Substitutions in a minibinder against a bacterial thioesterase

The target is a bacterial thioesterase, a type of enzyme that hydrolyses thioester bonds.

Target sequence: MAHEYRLTVRGYELDSFGHVNNAVYFNYCEQARWEILRTRDLFDYFLKNRLILVVAEARIRYAREAKVFDELAVHTDMAREAPYLVFDHTIKNRDTGEVVARGTIKTLLVDHDRIPHDIPDFFLG

Starting binder, 87 residues: DRARLAAQAEAQIRRGFPDADARAIVREALARLPDGDLAFTVSYLYDPAGRVERVTLRFRLRTRRGGRDRFRRLLSVILDEDGVRYR

Folding the sequences together gives this model.
Amino acid sequence: MAHEYRLTVRGYELDSFGHVNNAVYFNYCEQARWEILRTRDLFDYFLKNRLILVVAEARIRYAREAKVFDELAVHTDMAREAPYLVFDHTIKNRDTGEVVARGTIKTLLVDHDRIPHDIPDFFLG
Amino acid sequence: DRARLAAQAEAQIRRGFPDADARAIVREALARLPDGDLAFTVSYLYDPAGRVERVTLRFRLRTRRGGRDRFRRLLSVILDEDGVRYR
Repeated sequence: MAHEYRLTVRGYELDSFGHVNNAVYFNYCEQARWEILRTRDLFDYFLKNRLILVVAEARIRYAREAKVFDELAVHTDMAREAPYLVFDHTIKNRDTGEVVARGTIKTLLVDHDRIPHDIPDFFLG
Repeated sequence: DRARLAAQAEAQIRRGFPDADARAIVREALARLPDGDLAFTVSYLYDPAGRVERVTLRFRLRTRRGGRDRFRRLLSVILDEDGVRYR
């Protein structure tokens, strides 16, 4: 399932070299996942069933730097790799078309006892 | 630029293990790496409570040949409860 989250780099996201702090790219990916939850009505499903997504593993590769006011897009694909719901993020500069970073986030759907549940098929489409 | 790469690697270590001497760890790693266009991949492993259990930095050497990027795997730096390992 493909999703696009667009953003403009903010001044406070920069490191001392004038480029986006590498840790901030994880925040861009996280917000992209929140947007998917909102647009797919998954957040209501989580609340109703008392479930949460917890991150089990996060990987990021940095390709190019980004600067303040750069226009970025986070493209996200979701897939099941049992027991994980996996989010593959590609962050691109919208003006140049170049990849800035790629992230892979493996999550588990857990209940209040932290017991993993199967990923429902409707999450994927 | 090795200075920028070092700062990026340090930030990733501090994100996972704030009390670690990230600067010393990265300095040791860079001392073992060749000159050139270096890059790294970072991986975080989390425990069930959501705390970082392990940070792995995988350094690679990027070379451009025939208009394509090529990567040679180099050093991995692994941080967890057992300490720091360079592999």

The site centres on a target strand running from Val55 to Tyr62, beside a helix bearing Asn22, Ala23 and Phe26 and loops around Phe17 and Arg64. The binder pairs its first strand with that target strand and lays its first helix alongside. All structures and binding outcomes here come from computer prediction, not measurement. Each step is compared with the best design so far, called the reference.

Problem: Binder Gln12, in the first helix, touches target Asn22 and hydrogen-bonds to Tyr62, while binder Tyr44, in the first strand, rests on target Phe26. Are Gln12His and Tyr44Phe bad news for binding?

Solution: No, good news: predicted binding rises, and both are carried forward. His12 keeps the old contacts and adds target Ala23 and Phe26, while Phe44 sits as the tyrosine did. Fuller packing against the target helix may help, though neither substitution is tested alone.

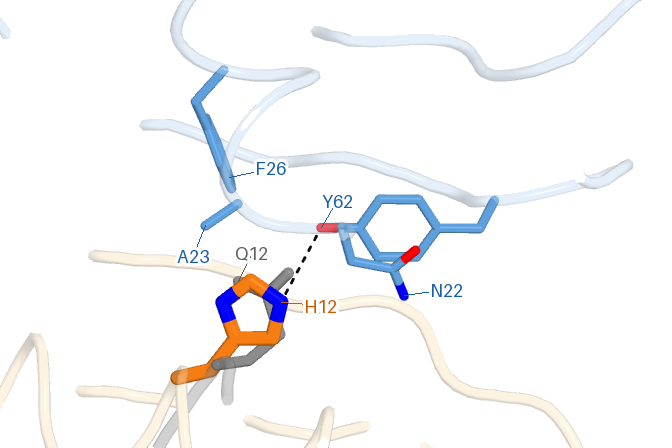
Gln12His beside target Asn22, Ala23, Phe26 and Tyr62, with the old side chain gray, the new one orange and target residues blue. Each close-up shows one of several predicted models, with close polar atoms joined by dashes; the discussion ignores those that don't recur across predictions.

Problem: In the binder's first strand, Val42 lies against target Phe26 and Tyr62, and Leu45 grazes target Ala56 and Glu57. How does Val42Asn with Leu45Tyr compare with the reference?

Solution: It is predicted to underperform by a wide margin and is dropped. The variant cannot be placed reliably on the target, so its contacts are unknown. A polar amide beside two aromatic rings is a plausible cause, although Tyr45 may contribute.

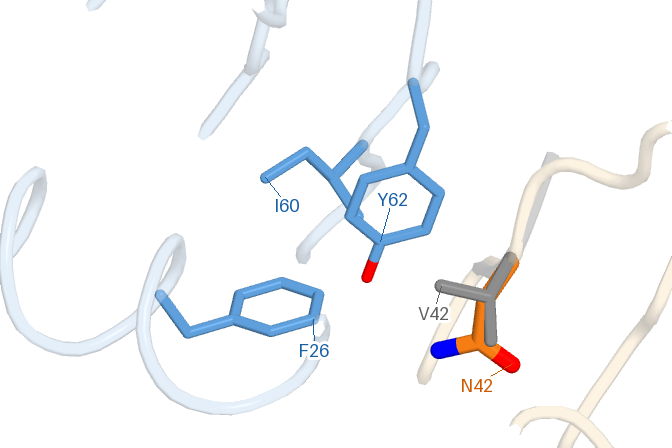
Val42Asn, overlaid on the earlier design's pose, with target Phe26, Ile60 and Tyr62.

Problem: Binder His12 touches target Asn22, Ala23 and Phe26 and hydrogen-bonds to Tyr62. Rank His12Leu against the reference: which binds more strongly?

Solution: The variant appears stronger in the prediction and becomes the reference. Leu12 packs against the same residues without the hydrogen bond, and binder Arg4 loses a salt bridge to target Asp15. This largely nonpolar patch seems to value hydrophobic contact above the polar bond.

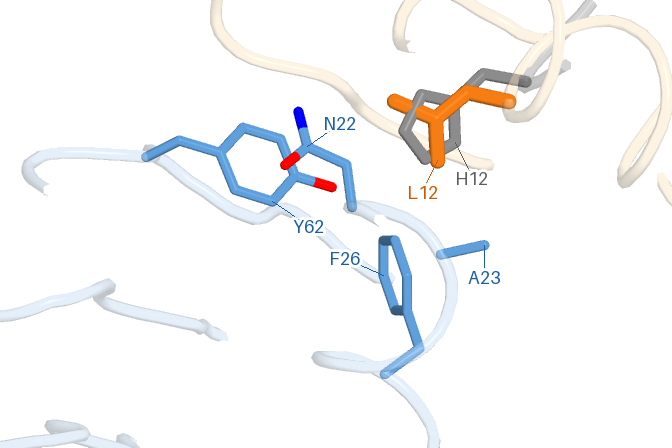
His12Leu with target Asn22, Ala23, Phe26 and Tyr62.

Problem: Binder Thr41 lies against target Arg59 and Arg61, while binder Phe71, in the third strand, has no stable target contact. Do Thr41Val and Phe71Trp reduce affinity?

Solution: No, predicted affinity seems steady, and the reference stays. Val41 touches the same arginines, probably because it resembles threonine in shape, and Trp71 finds no lasting partner.

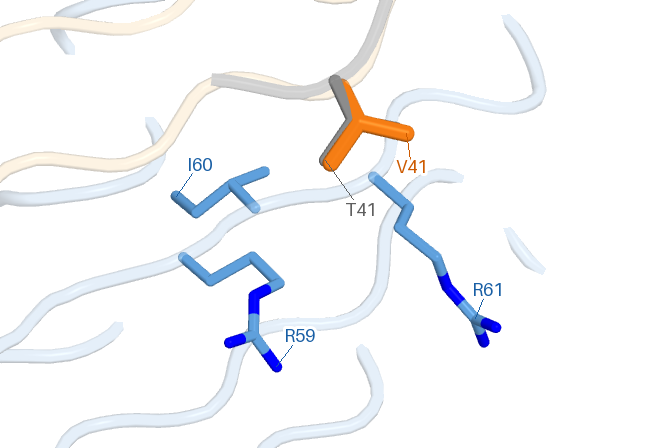
Thr41Val with target Arg59, Ile60 and Arg61.

Problem: Ala7 in the binder's helix touches target Phe17, and Arg60 in its second strand sits near the likewise positive target Arg61. Is binding diminished by Ala7Glu with Arg60Glu?

Solution: No, predicted binding is greatly enhanced, and both enter the reference. Glu60 forms a salt bridge with target Arg61. Glu7 still touches target Phe17 and hydrogen-bonds to Ser16, despite the negative Asp15 nearby. Binder Phe40 also gains a backbone hydrogen bond with target Tyr62. Turning repulsion into attraction is a likely reason, but the credit cannot be divided.

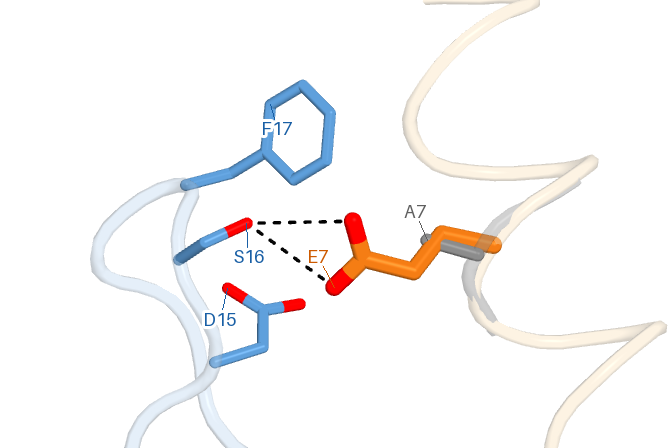
Ala7Glu with target Asp15, Ser16 and Phe17.

Problem: Binder Ser43 touches target Arg59, and binder Asp69, in the third strand, forms a salt bridge with target Arg64. Is Ser43Lys with Asp69Ser enhancing, neutral or detrimental?

Solution: Detrimental, as modelled, so neither is kept. Lys43 reaches target Glu57 as well as Arg59, but Ser69 loses touch with the target, and binder Phe40 loses its backbone bond. The missing bonds, or a lysine beside an arginine, may be responsible.

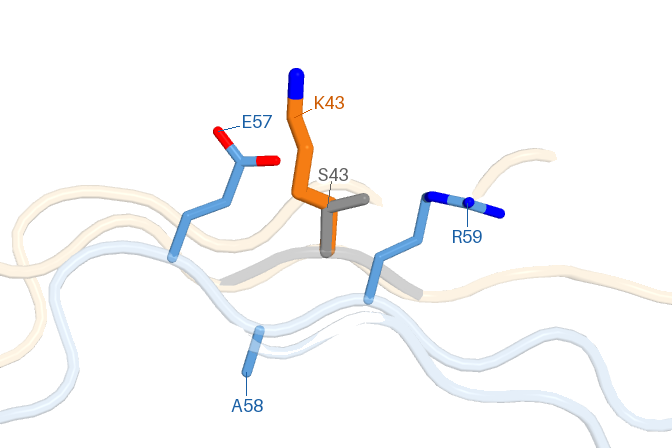
Ser43Lys with target Glu57, Ala58 and Arg59.

Problem: Binder Glu7 hydrogen-bonds to target Ser16 and touches Phe17, while binder Phe44 rests on target Phe26. Are Glu7Arg and Phe44Tyr bad news for binding?

Solution: Yes, predicted binding suffers, and the reference stands. Tyr44 preserves the phenylalanine's contacts, whereas Arg7 retains only target Phe17. Losing the Ser16 bond may matter, though the added hydroxyl could too.

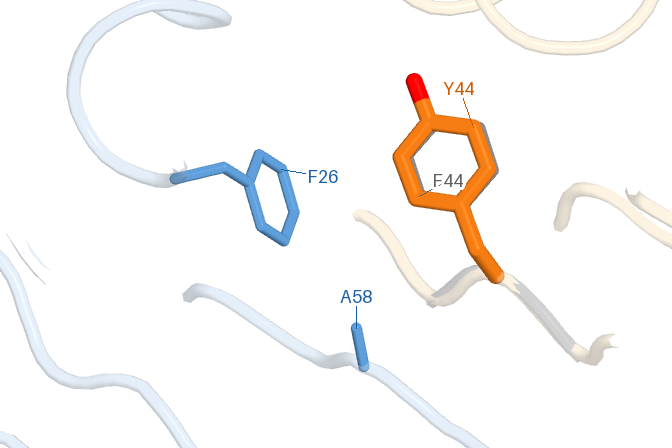
Phe44Tyr with target Phe26 and Ala58.

Problem: Binder Leu45 brushes target Ala56 and Glu57. Binder Arg62, in the second strand, hydrogen-bonds to the backbone of target Ala63, near target Arg64. How does Leu45Val with Arg62Tyr compare with the reference?

Solution: It is expected to underperform and is set aside. Val45 contacts target Glu57, but Tyr62 only skims target Arg64. The Ala63 bond and the salt bridge from binder Asp69 disappear, perhaps outweighing any relief of charge repulsion.

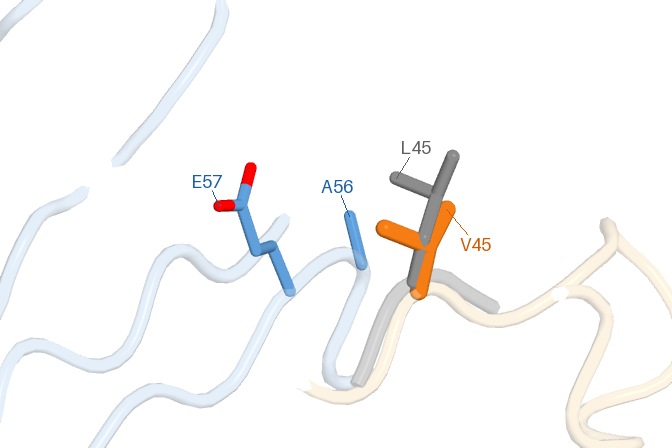
Leu45Val with target Ala56 and Glu57.

Problem: Arg73 and Leu79, in the binder's third strand, make no consistent target contact. Which binds more strongly, Arg73Glu with Leu79Val or the reference?

Solution: Neither; they look equivalent in the prediction, so the reference is retained. The new side chains also stay clear of the target, which probably explains why even a charge reversal is tolerated.

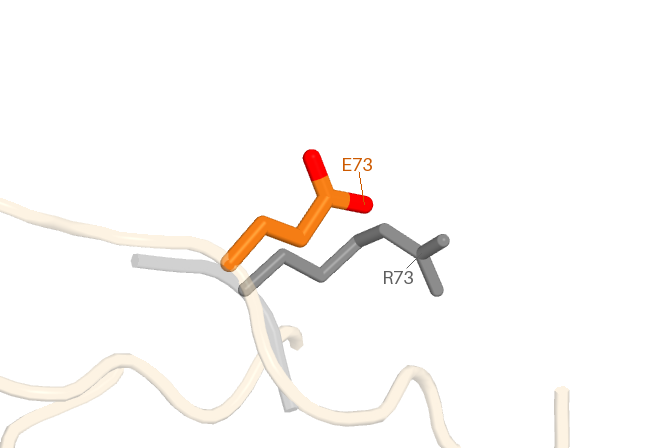
Arg73Glu, with no target residue near enough to draw.

Problem: Binder Phe44 touches target Phe26, and binder Tyr46, further along the strand, covers target Val55 and Ala56. Do Phe44Tyr and Tyr46Trp reduce affinity?

Solution: No, computed affinity seems steady, and the reference is unchanged. Trp46 additionally reaches target Glu57 and Ala58, and both positions keep their backbone pairing. Either the wider contact adds little or the two substitutions offset each other.

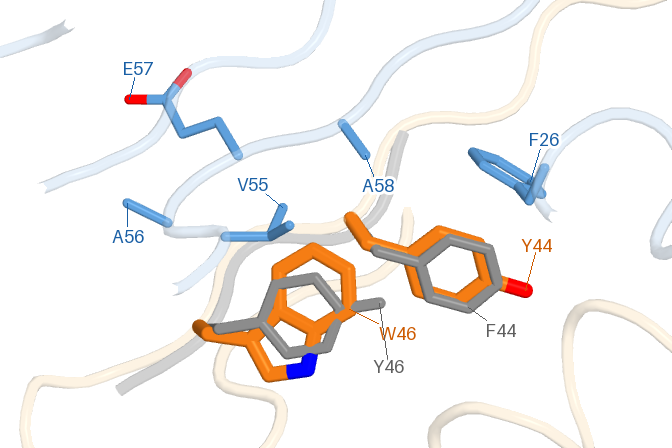
Tyr46Trp and Phe44Tyr with target Phe26 and Val55 to Ala58.

Problem: Binder Thr41 touches target Arg59 and hydrogen-bonds to Arg61, which also has the binder's second-strand Arg58 close by. Is binding diminished by Thr41Phe with Arg58Lys?

Solution: Yes, predicted binding is diminished, and the pair is discarded. Phe41 touches only target Arg61, Lys58 has no stable target contact, and salt bridges elsewhere are lost. Since valine was tolerated at binder position 41, the ring's bulk seems a likelier problem than the missing hydroxyl, though Lys58 may share the blame.

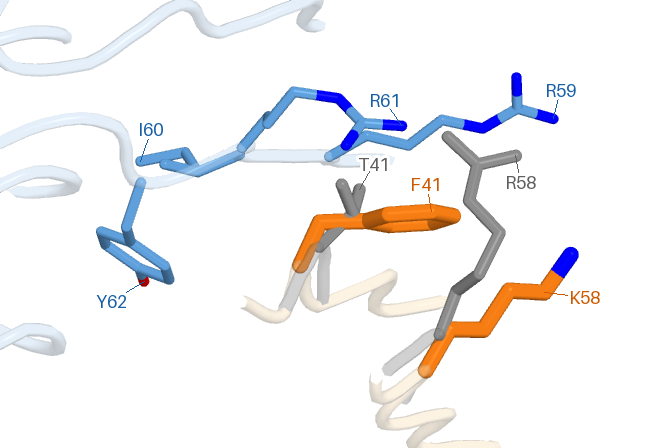
Thr41Phe and Arg58Lys with target Arg59, Ile60, Arg61 and Tyr62.

Problem: Ala3 in the binder's helix touches target Phe17, and binder Tyr46 covers target Val55 and Ala56. Is Ala3Trp with Tyr46Trp enhancing, neutral or detrimental?

Solution: Detrimental in the prediction, so the reference holds. Trp3 still meets target Phe17, Trp46 again spreads along the target strand, and binder Ser43 loses contact with target Arg59. Trp46 was earlier part of a neutral pair, which casts suspicion on the bulky Trp3 without isolating it.

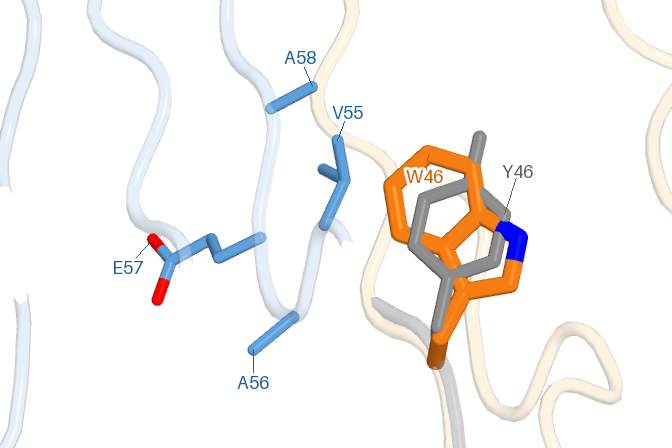
Tyr46Trp with target Val55, Ala56, Glu57 and Ala58.

Problem: Asp1, at the binder's tip, grazes target Phe17, and binder Val42 nestles against target Phe26 and Tyr62. Are Asp1Leu and Val42His bad news for binding?

Solution: Yes, predicted binding suffers badly, and neither is kept. Leu1 makes no lasting contact. His42 keeps the valine's partners, touches target Ile60 and hydrogen-bonds to Tyr62, but binder Leu12 loses its packing against that tyrosine. A larger, polar ring may disrupt this hydrophobic cluster despite adding contacts.

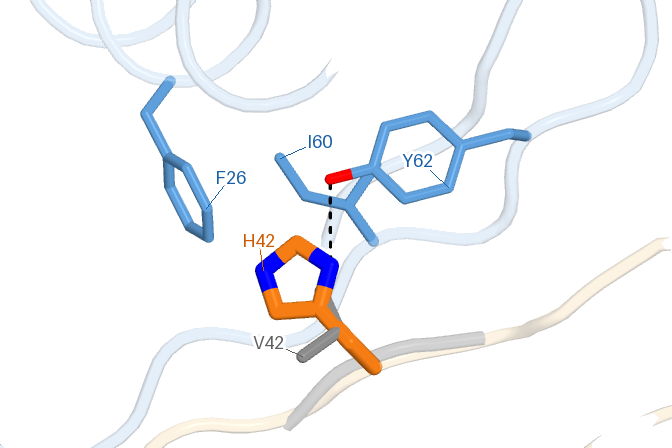
Val42His with target Phe26, Ile60 and Tyr62.

Problem: Binder Asp1 has only a glancing contact with target Phe17. How does Asp1Glu alone compare with the reference?

Solution: It is predicted to underperform and is dropped. Glu1 has no stable target contact, and a distant salt bridge between binder Arg64 and target Glu98 disappears. The local contacts do not explain the decline.

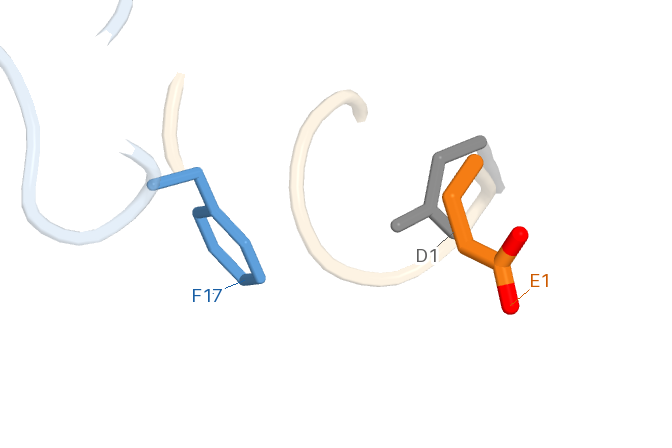
Asp1Glu with target Phe17.

Problem: Binder Val42 touches target Phe26 and Tyr62 while pairing with the backbone of Ile60. Rank Val42Phe against the reference: which binds more strongly?

Solution: The reference is predicted to bind more strongly and stays. Phe42 keeps the backbone bond but loses its packing against both target rings. Hydrophobicity alone appears insufficient here, and the space probably suits a compact side chain.

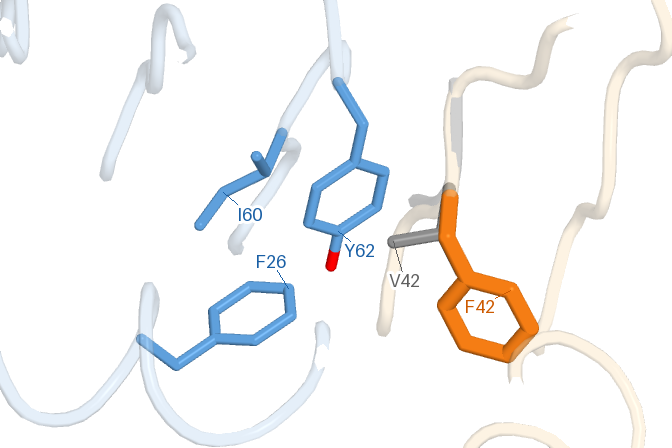
Val42Phe with target Phe26, Ile60 and Tyr62.

Problem: Binder Ala3 rests against target Phe17. Does Ala3Arg reduce affinity?

Solution: No, modelled affinity seems steady, and the reference keeps its alanine. Arg3 touches the same ring, suggesting that a long, flexible side chain fits here without adding anything useful.

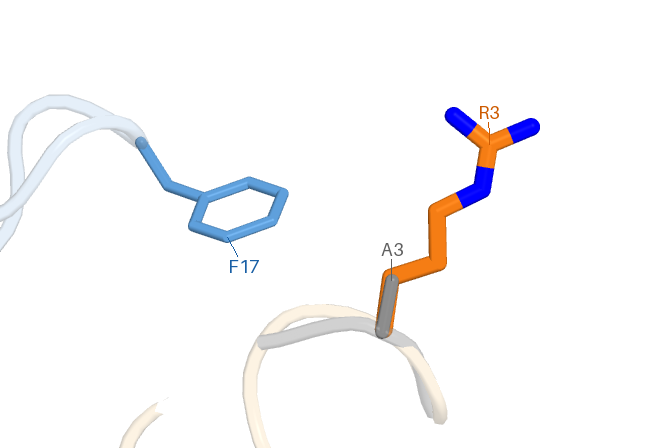
Ala3Arg with target Phe17.

Problem: Binder Leu45 lightly touches target Ala56 and Glu57, and binder Asp69 pairs its charge with target Arg64. Is binding diminished by Leu45Lys with Asp69Ile?

Solution: No, predicted binding is about the same, and the reference remains. Lys45 lies against target Glu57, while Ile69 replaces the salt bridge with packing against target Arg64. These contacts may compensate, or the bridge may matter little.

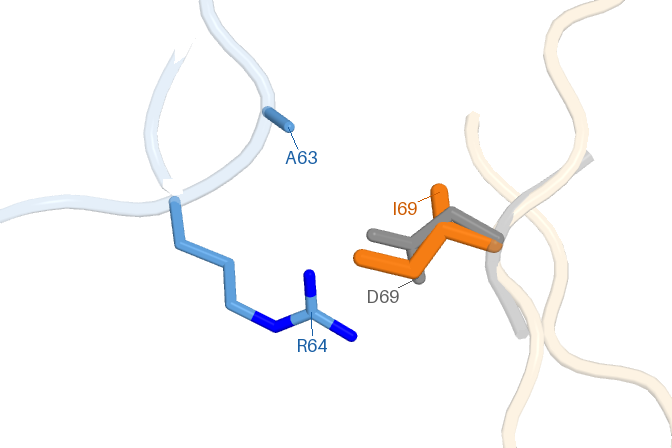
Asp69Ile with target Ala63 and Arg64.

Problem: Gln8 in the binder's helix hydrogen-bonds to target Asp15 and the backbone of Asn22, and binder Asp69 bridges to target Arg64. Is Gln8His with Asp69Glu enhancing, neutral or detrimental?

Solution: Strongly detrimental, as computed, and the pair is rejected. Glu69 keeps the bridge. His8 bonds to target Asp15 and Asn22 but no longer to the latter's backbone, and contacts with target Ala63 and Glu98 are lost elsewhere. A rigid ring may fail to reproduce glutamine's geometry, or the longer Glu69 may displace its neighbours.

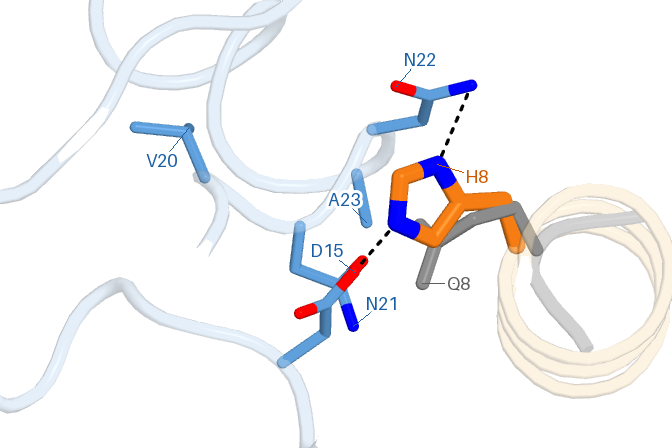
Gln8His with target Asp15, Val20, Asn21, Asn22 and Ala23.

The best design overall is the reference from the fifth step. It carries Ala7Glu, Gln12Leu, Tyr44Phe and Arg60Glu, and is predicted to bind far better than the start, with a confidently modelled interface.

Final sequence: DRARLAEQAEALIRRGFPDADARAIVREALARLPDGDLAFTVSFLYDPAGRVERVTLRFELRTRRGGRDRFRRLLSVILDEDGVRYR

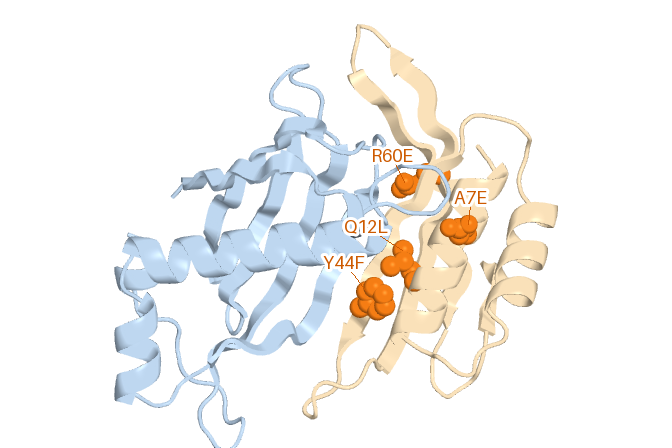
The whole final complex, with the target pale blue, the binder pale orange and side chains that differ from the start as orange spheres.

So what does this target want? The predictions favor a binder strand whose Phe40, Val42, Phe44 and Tyr46 pair with the backbone of target Tyr62, Ile60, Ala58 and Ala56. Binder position 42 does best small and hydrophobic, with aromatic residues on either side along that face, and a leucine at position 12 joins the same nonpolar patch from the helix.

Around this core, the predictions favor matched polar groups: binder Glu60 opposite target Arg61 together with Glu7 beside target Ser16, a gain seen only as a pair. Binder Gln8, Arg62 and a small residue at 41 look worth keeping, although that evidence also comes from paired substitutions. Binder Arg4 forms salt bridges with target Asp15 and Glu65 but is never varied.

The predictions argue against polar or bulky side chains at binder position 42 and, less certainly, against large rings at 3 and 41, arginine at 7 and 60, and replacing Asp1. Positions away from the interface offer no evident gain, and a side chain that merely touches more of the target does not reliably improve predicted binding.